Swaps in an antibody Fv against tetratricopeptide repeat protein 9A

The target is tetratricopeptide repeat protein 9A from Percomorphaceae: MTIACLLQSELVNYERVKEYCLKVLSHQRDHFKAMYRAGIAFYHLGDYDCALRYLRDAKNREPSDTNVLRYIQLTEMKMIKSGQRDREMGKETQG

The starting Fv, numbered sequentially along each chain: VH: EVQLQQSGTVLARPGTSVKMSCKASGYNFSSYFYHWVKQRPGQGLEWIGSIFPGVGYVNYKQKFKGKAKLTAVTSASTAYMEVNSLTNEDSAVYYCTRWSSRRRVFYWGQGTLVTVSA VL: DIQMTQTTSSLSASLGDRVTIGCRASQDVTRSVNWYQQKPDGAVRLLIYYGSLLASGVPSRFSGSGSGTHFSLTISNLEQEDIGTYFCHQGYTSAETFGSGTKLEIK

Here is the predicted structure of the unmutated complex.
Amino acid sequence: MTIACLLQSELVNYERVKEYCLKVLSHQRDHFKAMYRAGIAFYHLGDYDCALRYLRDAKNREPSDTNVLRYIQLTEMKMIKSGQRDREMGKETQG
Amino acid sequence: EVQLQQSGTVLARPGTSVKMSCKASGYNFSSYFYHWVKQRPGQGLEWIGSIFPGVGYVNYKQKFKGKAKLTAVTSASTAYMEVNSLTNEDSAVYYCTRWSSRRRVFYWGQGTLVTVSA
Amino acid sequence: DIQMTQTTSSLSASLGDRVTIGCRASQDVTRSVNWYQQKPDGAVRLLIYYGSLLASGVPSRFSGSGSGTHFSLTISNLEQEDIGTYFCHQGYTSAETFGSGTKLEIK
């Protein structure tokens, strides 16, 4: 299943997208599309630190790509909002 | 609770190799990056590298390339690190950790003490 | 690689005090700075991520601030269990780095 097919499905499997993109990167460290789509997959999975890392790598390859810049902004907003919600709930478990 | 269980203390001779393990409990072992961190006695934390076990995607700090080898066996939910050509500078506690930004809960193994002496 | 500098290697404070530990990055890392606590027995936990967000299970008397190159960790109402060493860490790049640590002792 190609990266494009996984992203075009209404039932997108972001875990599979992540795996495919990281496989590409294991062979081609500088592959822009794999960096970008890994970042998107991490974003939708809620792994915002990883999302930012790969989106920043993609930005370094294609600095003018507005979709990359938009996803960086969205990811930063989501990370802050999720942290604020956790703080407001005040529920902590030892972990 | 999810935990990272590391292999026991190693007493090693210079010039040999050690392979240590980090067994993860819980679900989805192959869906996370696992990191290795070195700490010499009385010193700070030093990042070695990371592995994504599902696809074997590995990153190394430059000084550890060729010195450390990261592997994983997904059916055993276990990450491994092998350190070769041991010297006294390799005497340290080695930690494995699961680095994930979800809920920002990081799991940190209990450490493996490696002592290299003649 | 990005250097993370903690100029204070150790500090002493009294129970109930407010302490602040600083950290500087050698380049702009946005808010991609974490703070870790290492207890005397060697156990490590995450306190703060993304500059200021409190990790699960961490008391609210811990707080973080900063962006770009200057970061701080503040501990309010210092308690006995806060003894340990505090490390800043950048996760901005795949070549992650830790600061050298600040050891906190209680008088």

All structures and binding outcomes here are predicted rather than measured.

1. VH F33W + VH S100H scores far below the starting design, our first reference. VH F33 rests against target L22 and C50, whereas tryptophan keeps only L22, and VH S101 loses its hydrogen bonds to the target backbone. The larger ring may fit badly, though the histidine, which finds no steady partner, could share the blame.

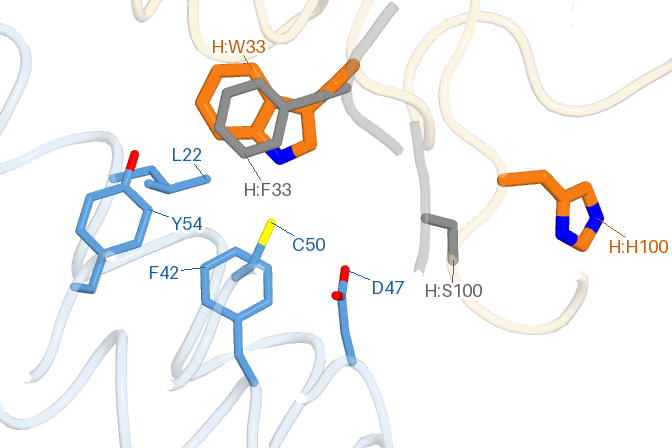
VH F33W + VH S100H near target L22, D47 and C50, with old side chains gray, new ones orange and target residues blue. Throughout, dashed lines are the polar contacts of just the one model drawn; the discussion ignores those that don't recur across predictions.

2. VH F33I + VH R103Y is a much poorer predicted binder. Isoleucine only grazes target L22, F42 and Y54, and neither residue at VH 103 makes steady contact. This suggests that a shorter, branched hydrophobe cannot fill the phenyl ring's space.

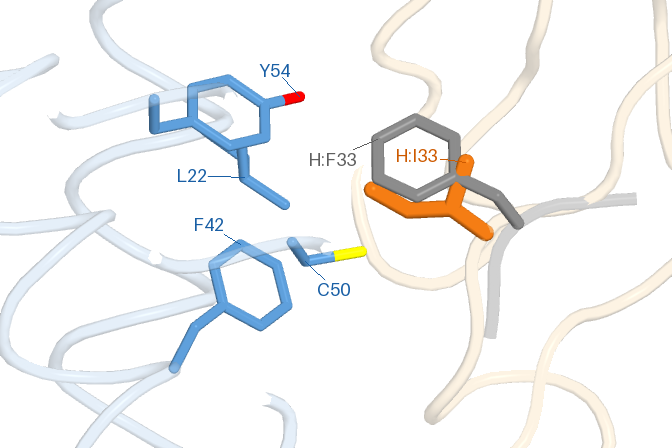
VH F33I beside target L22, F42, C50 and Y54.

3. With VH F52Y + VH Y57L, predicted binding is improved. The new tyrosine preserves ring packing against target K18 and L22 and adds hydrogen bonds to K18 and E19. Leucine covers less than the old VH Y57, retaining target L22 and S26. The added hydroxyl plausibly helps, but neither swap is tested alone. Both carry forward in the new reference.

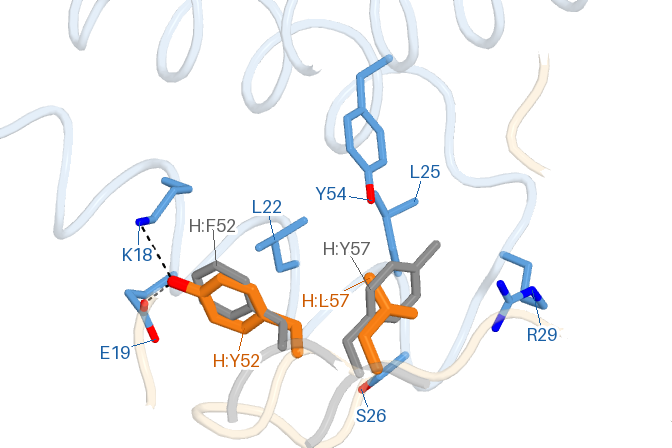
VH F52Y + VH Y57L with target K18, E19, L22, S26 and R29.

4. The modelled interface deteriorates sharply with VH F33Y + VL L53K. Tyrosine hydrogen-bonds to target Y54 but leaves L22. Lysine trades leucine's packing against target M79 and I80 for a bond to the M79 backbone. Polar bonds seem poor compensation for nonpolar contact at these sites.

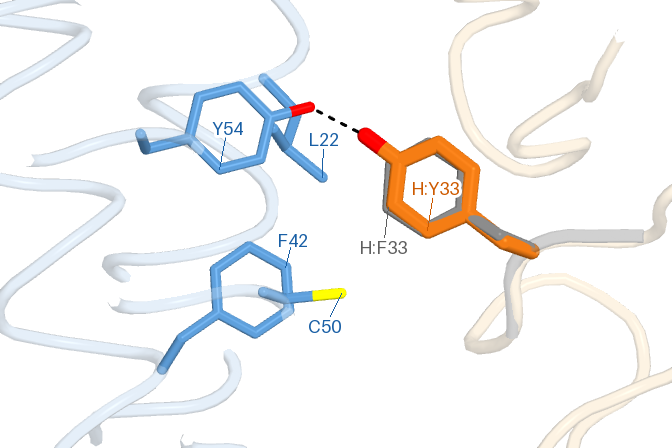
VH F33Y among target L22, F42, C50 and Y54.

5. For VH Y52W + VL S32W, predicted binding is much weaker. VH W52 reaches target F42 but lacks tyrosine's hydrogen bonds to K18 and E19. VL W32 lies against target L52, R53 and R56, while the hydrogen bonds to R56 pass from VL T30 and S32 to the CDR-L3 backbone. Either disruption could outweigh the added packing.

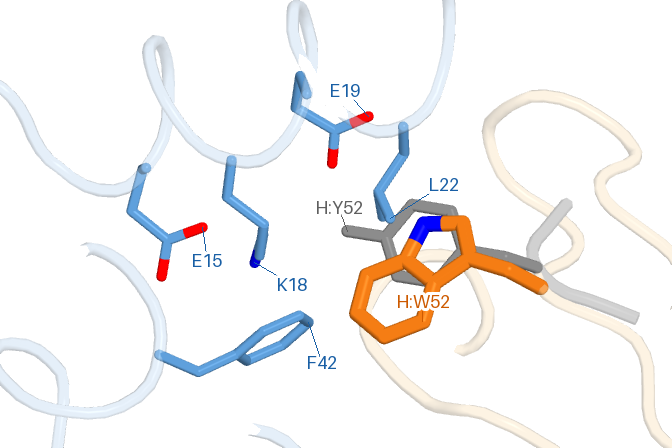
VH Y52W with target K18, E19, L22 and F42.

6. VH S100D + VH V105L + VL G91H leaves predicted binding essentially unchanged. Neither VH position holds the target before or after, which may explain their tolerance. VL H91 only brushes target D49 and R53, where glycine's backbone had bonded to R53. The reference stays as it is.

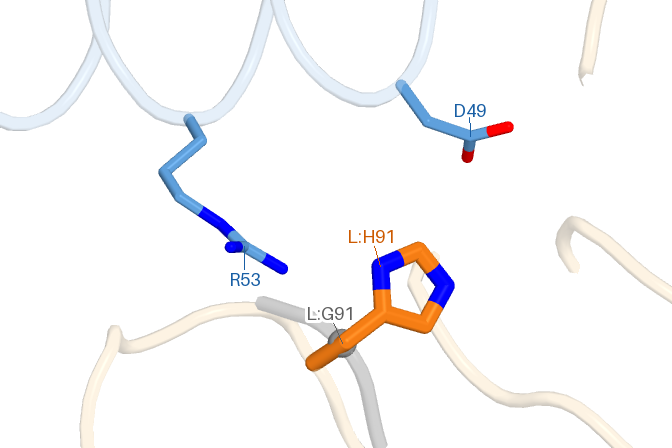
VL G91H near target D49 and R53.

7. VL R31W + VL L53R scores far below the reference. Tryptophan meets target E76 and M79 instead of I80, and the new arginine merely skims the M79 and I80 surface that leucine covered. VL Y50 also loses target E76 and I80, so uncovering this largely hydrophobic patch is a likely cost.

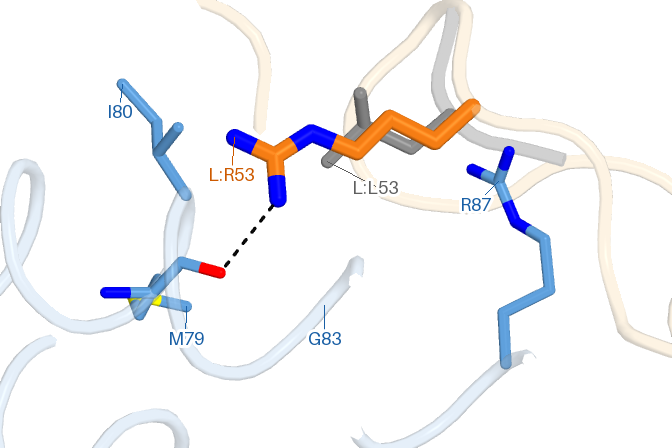
VL L53R near target M79, I80, G83 and R87, with the old binder overlaid on the new pose.

8. Predicted binding is reduced by VH L57S + VH S101G + VL R31D. Serine bonds to the backbone of target L22 but gives up S26, glycine scarcely reaches target D49, and aspartate drops the contact with target I80. The pose shifts too, and VH Y52 loses target E19, making the cause hard to localize.

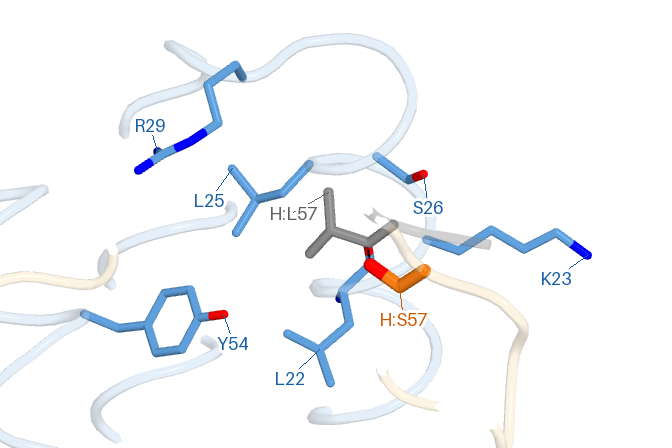
VH L57S with target L22, L25, S26 and R29.

9. VH F33L + VH Y52R + VH L57I makes a far poorer predicted binder. VH L33 touches target R53 in place of L22, C50 and Y54. VH R52 keeps target L22 but loses K18 and E19, while VH I57 retains leucine's contacts and adds target L25. Removing the two aromatic rings looks the likelier problem.

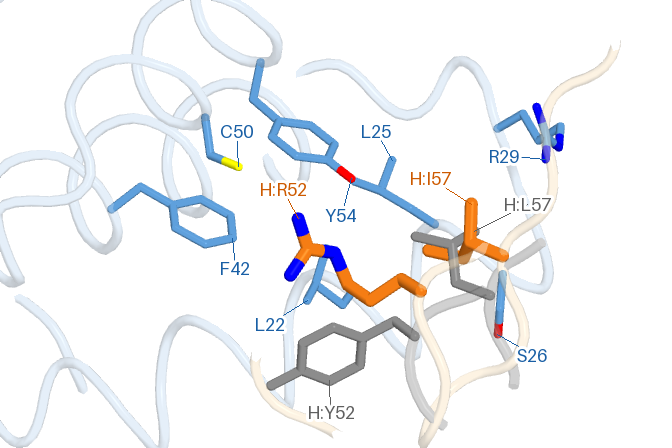
VH L57I + VH Y52R with target L22, L25, S26 and F42.

10. With VH S30T + VH Y52I + VL Y92N, the modelled interface deteriorates greatly. Isoleucine meets target Y54, abandoning tyrosine's partners K18, E19 and L22, and VH L57 slips off target L22 and S26. Threonine has no lasting contact, while asparagine adds a hydrogen bond to target R56. Suspicion again falls on replacing VH Y52.

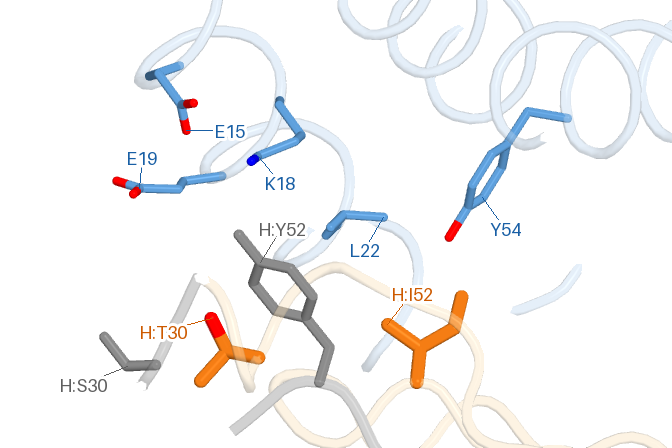
VH Y52I + VH S30T near target K18, E19, L22 and Y54.

11. VH N59Y + VL T30S + VL E96D is a better predicted binder. Tyrosine hydrogen-bonds to target Y54 where asparagine bonded to R29, and VH L57 now leans on that arginine. VL S30 gives up threonine's bond to target R56, while the shorter VL D96 keeps the salt bridge to target R53. The VH S31 backbone also regains target K18. Tyrosine's longer reach may help, though the credit cannot be divided. All three swaps enter the reference.

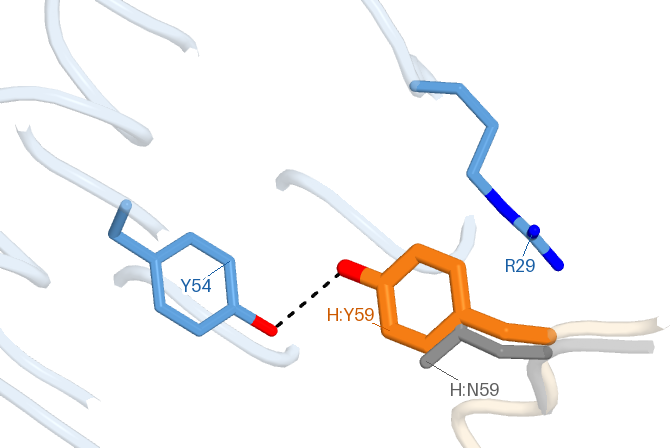
VH N59Y beside target R29 and Y54.

12. Predicted binding is far weaker for VL Y50R + VL G91Y + VL Y92D. VL Y50 spans target L52, E76, M79 and I80, but arginine holds only M79. VL Y91 makes glancing contact, and VL D92 forms a salt bridge with target R56. That charge pair apparently cannot offset the loss of broad aromatic packing.

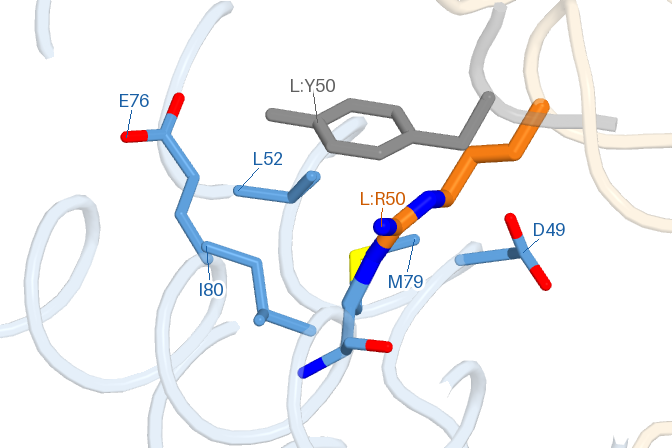
VL Y50R with target L52, E76, M79 and I80.

13. VH F33L + VH L57R scores far below the reference. VH L33 touches target C50 rather than L22 and Y54, and arginine exchanges target L22, S26 and R29 for L25. VH Y52 also loses target E19. Both swapped positions thus let go of target L22, a probable source of the damage.

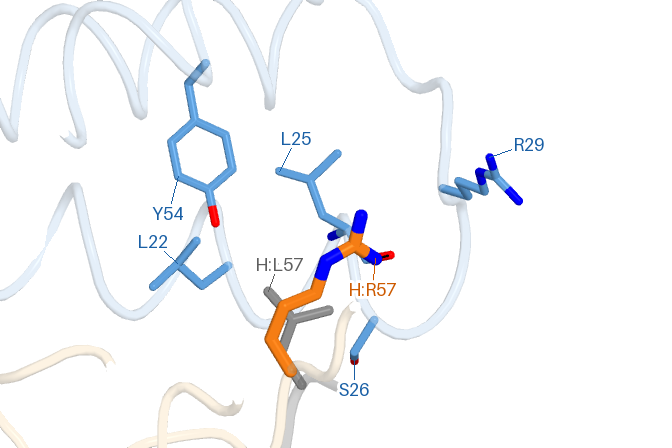
VH L57R near target L22, L25, S26 and R29.

14. For VH L57W + VL R31M, predicted binding is reduced. Tryptophan keeps target L22 and S26 but trades R29 for L25, and methionine fails to hold target I80. Hydrogen bonds from VH V58 to target R29 and from VH Y59 to target Y54 disappear, perhaps because the bulky indole displaces its neighbours.

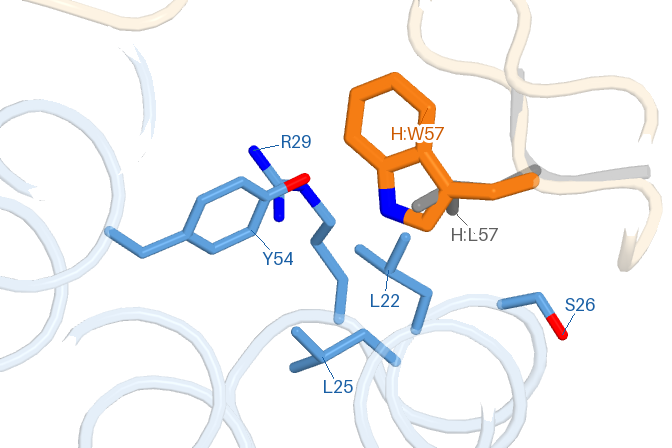
VH L57W with target L22, L25, S26, R29 and Y54.

15. With VH G54M + VL R31K, predicted binding is about unchanged. Methionine settles against target E19 as VH Y52 loses that partner, and lysine makes only faint contact with target I80. The gain and losses may roughly cancel. Neither swap is kept.

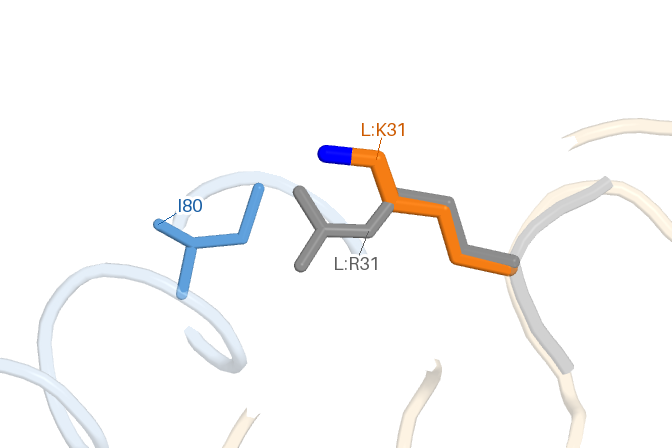
VL R31K beside target I80.

16. The modelled interface deteriorates with VH V55P + VH V58L + VL G91H. Proline adds contact with target E19, leucine preserves the backbone bond to target R29, and histidine engages target D49 and R53. Those contacts do not explain the decline. The cost may lie elsewhere, since VH F33 leaves target L22 and VH S31 and Y52 each lose a hydrogen bond.

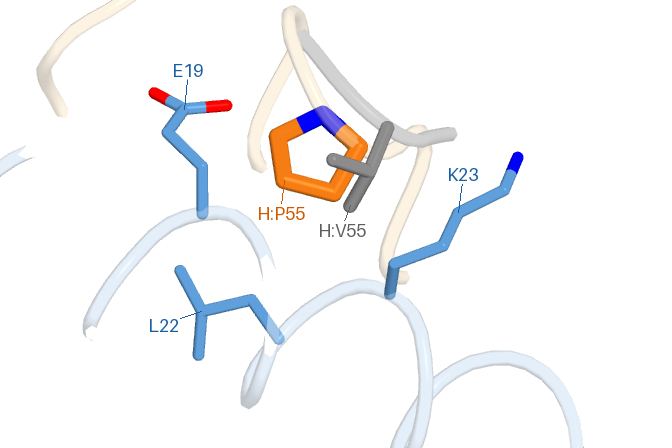
VH V55P near target E19, L22 and K23.

17. VH L57E + VH Y59W is a poorer predicted binder. Glutamate forms a salt bridge with target R29 and bonds to the S26 backbone, but forfeits leucine's contact with L22. Tryptophan lies against target R29 and Y54 without tyrosine's hydrogen bond. Either loss might outweigh the new charge pair.

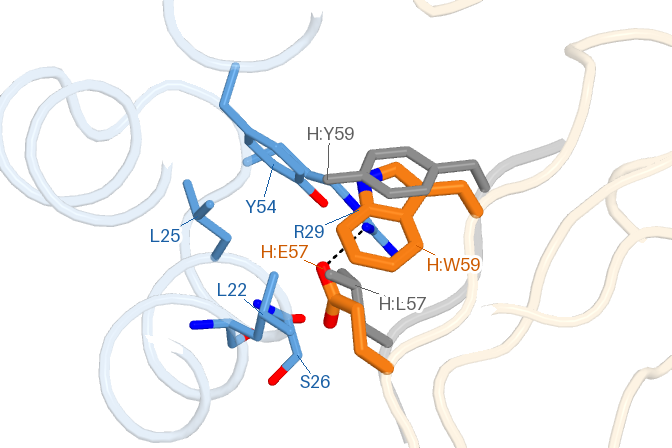
VH L57E + VH Y59W with target L22, S26, R29 and Y54.

The best overall is design 11, which carries VH F52Y + VH Y57L + VH N59Y + VL T30S + VL E96D. It scores far above the start, and its interface is predicted with confidence.

Its sequence is: VH: EVQLQQSGTVLARPGTSVKMSCKASGYNFSSYFYHWVKQRPGQGLEWIGSIYPGVGLVYYKQKFKGKAKLTAVTSASTAYMEVNSLTNEDSAVYYCTRWSSRRRVFYWGQGTLVTVSA VL: DIQMTQTTSSLSASLGDRVTIGCRASQDVSRSVNWYQQKPDGAVRLLIYYGSLLASGVPSRFSGSGSGTHFSLTISNLEQEDIGTYFCHQGYTSADTFGSGTKLEIK

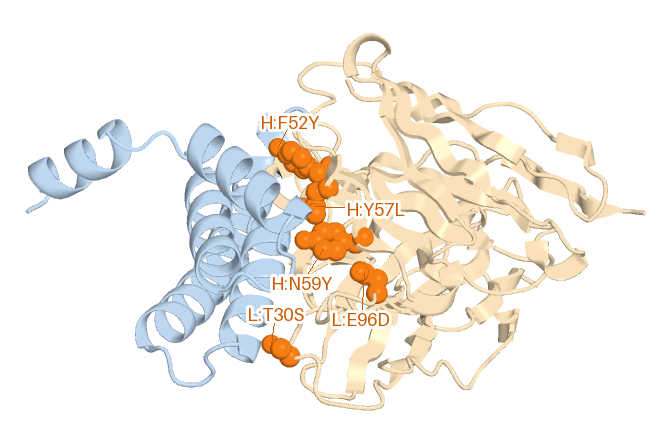
The final complex, with the target pale blue, the binder pale orange and side chains that differ from the start as orange spheres.

The predictions favor a binder that covers two hydrophobic patches on this target. Around target L22, they favor phenylalanine at VH 33, tyrosine at VH 52 to bond with target K18 and E19, and modest aliphatic residues such as VH V55 and L57. Nearby, tyrosine at VH 59 supplies a hydrogen bond to target Y54. At target M79 and I80, they favor aromatic VL Y50 and nonpolar VL L53, with VL R31 alongside.

Polar contacts complete the favored interface: an acid at VL 96 for target R53, a small hydrogen-bonding residue at VL 32 for target R56, VH S101 and R102 for the target backbone, and VH R104 for target D86.

The main things to avoid are replacing VH F33 or Y52, putting charge at VH 57, and putting basic residues at VL 50 or 53. Every design that does so scores below its reference, although each also carries other swaps. In these models, new polar bonds are most promising when the packing on both patches survives.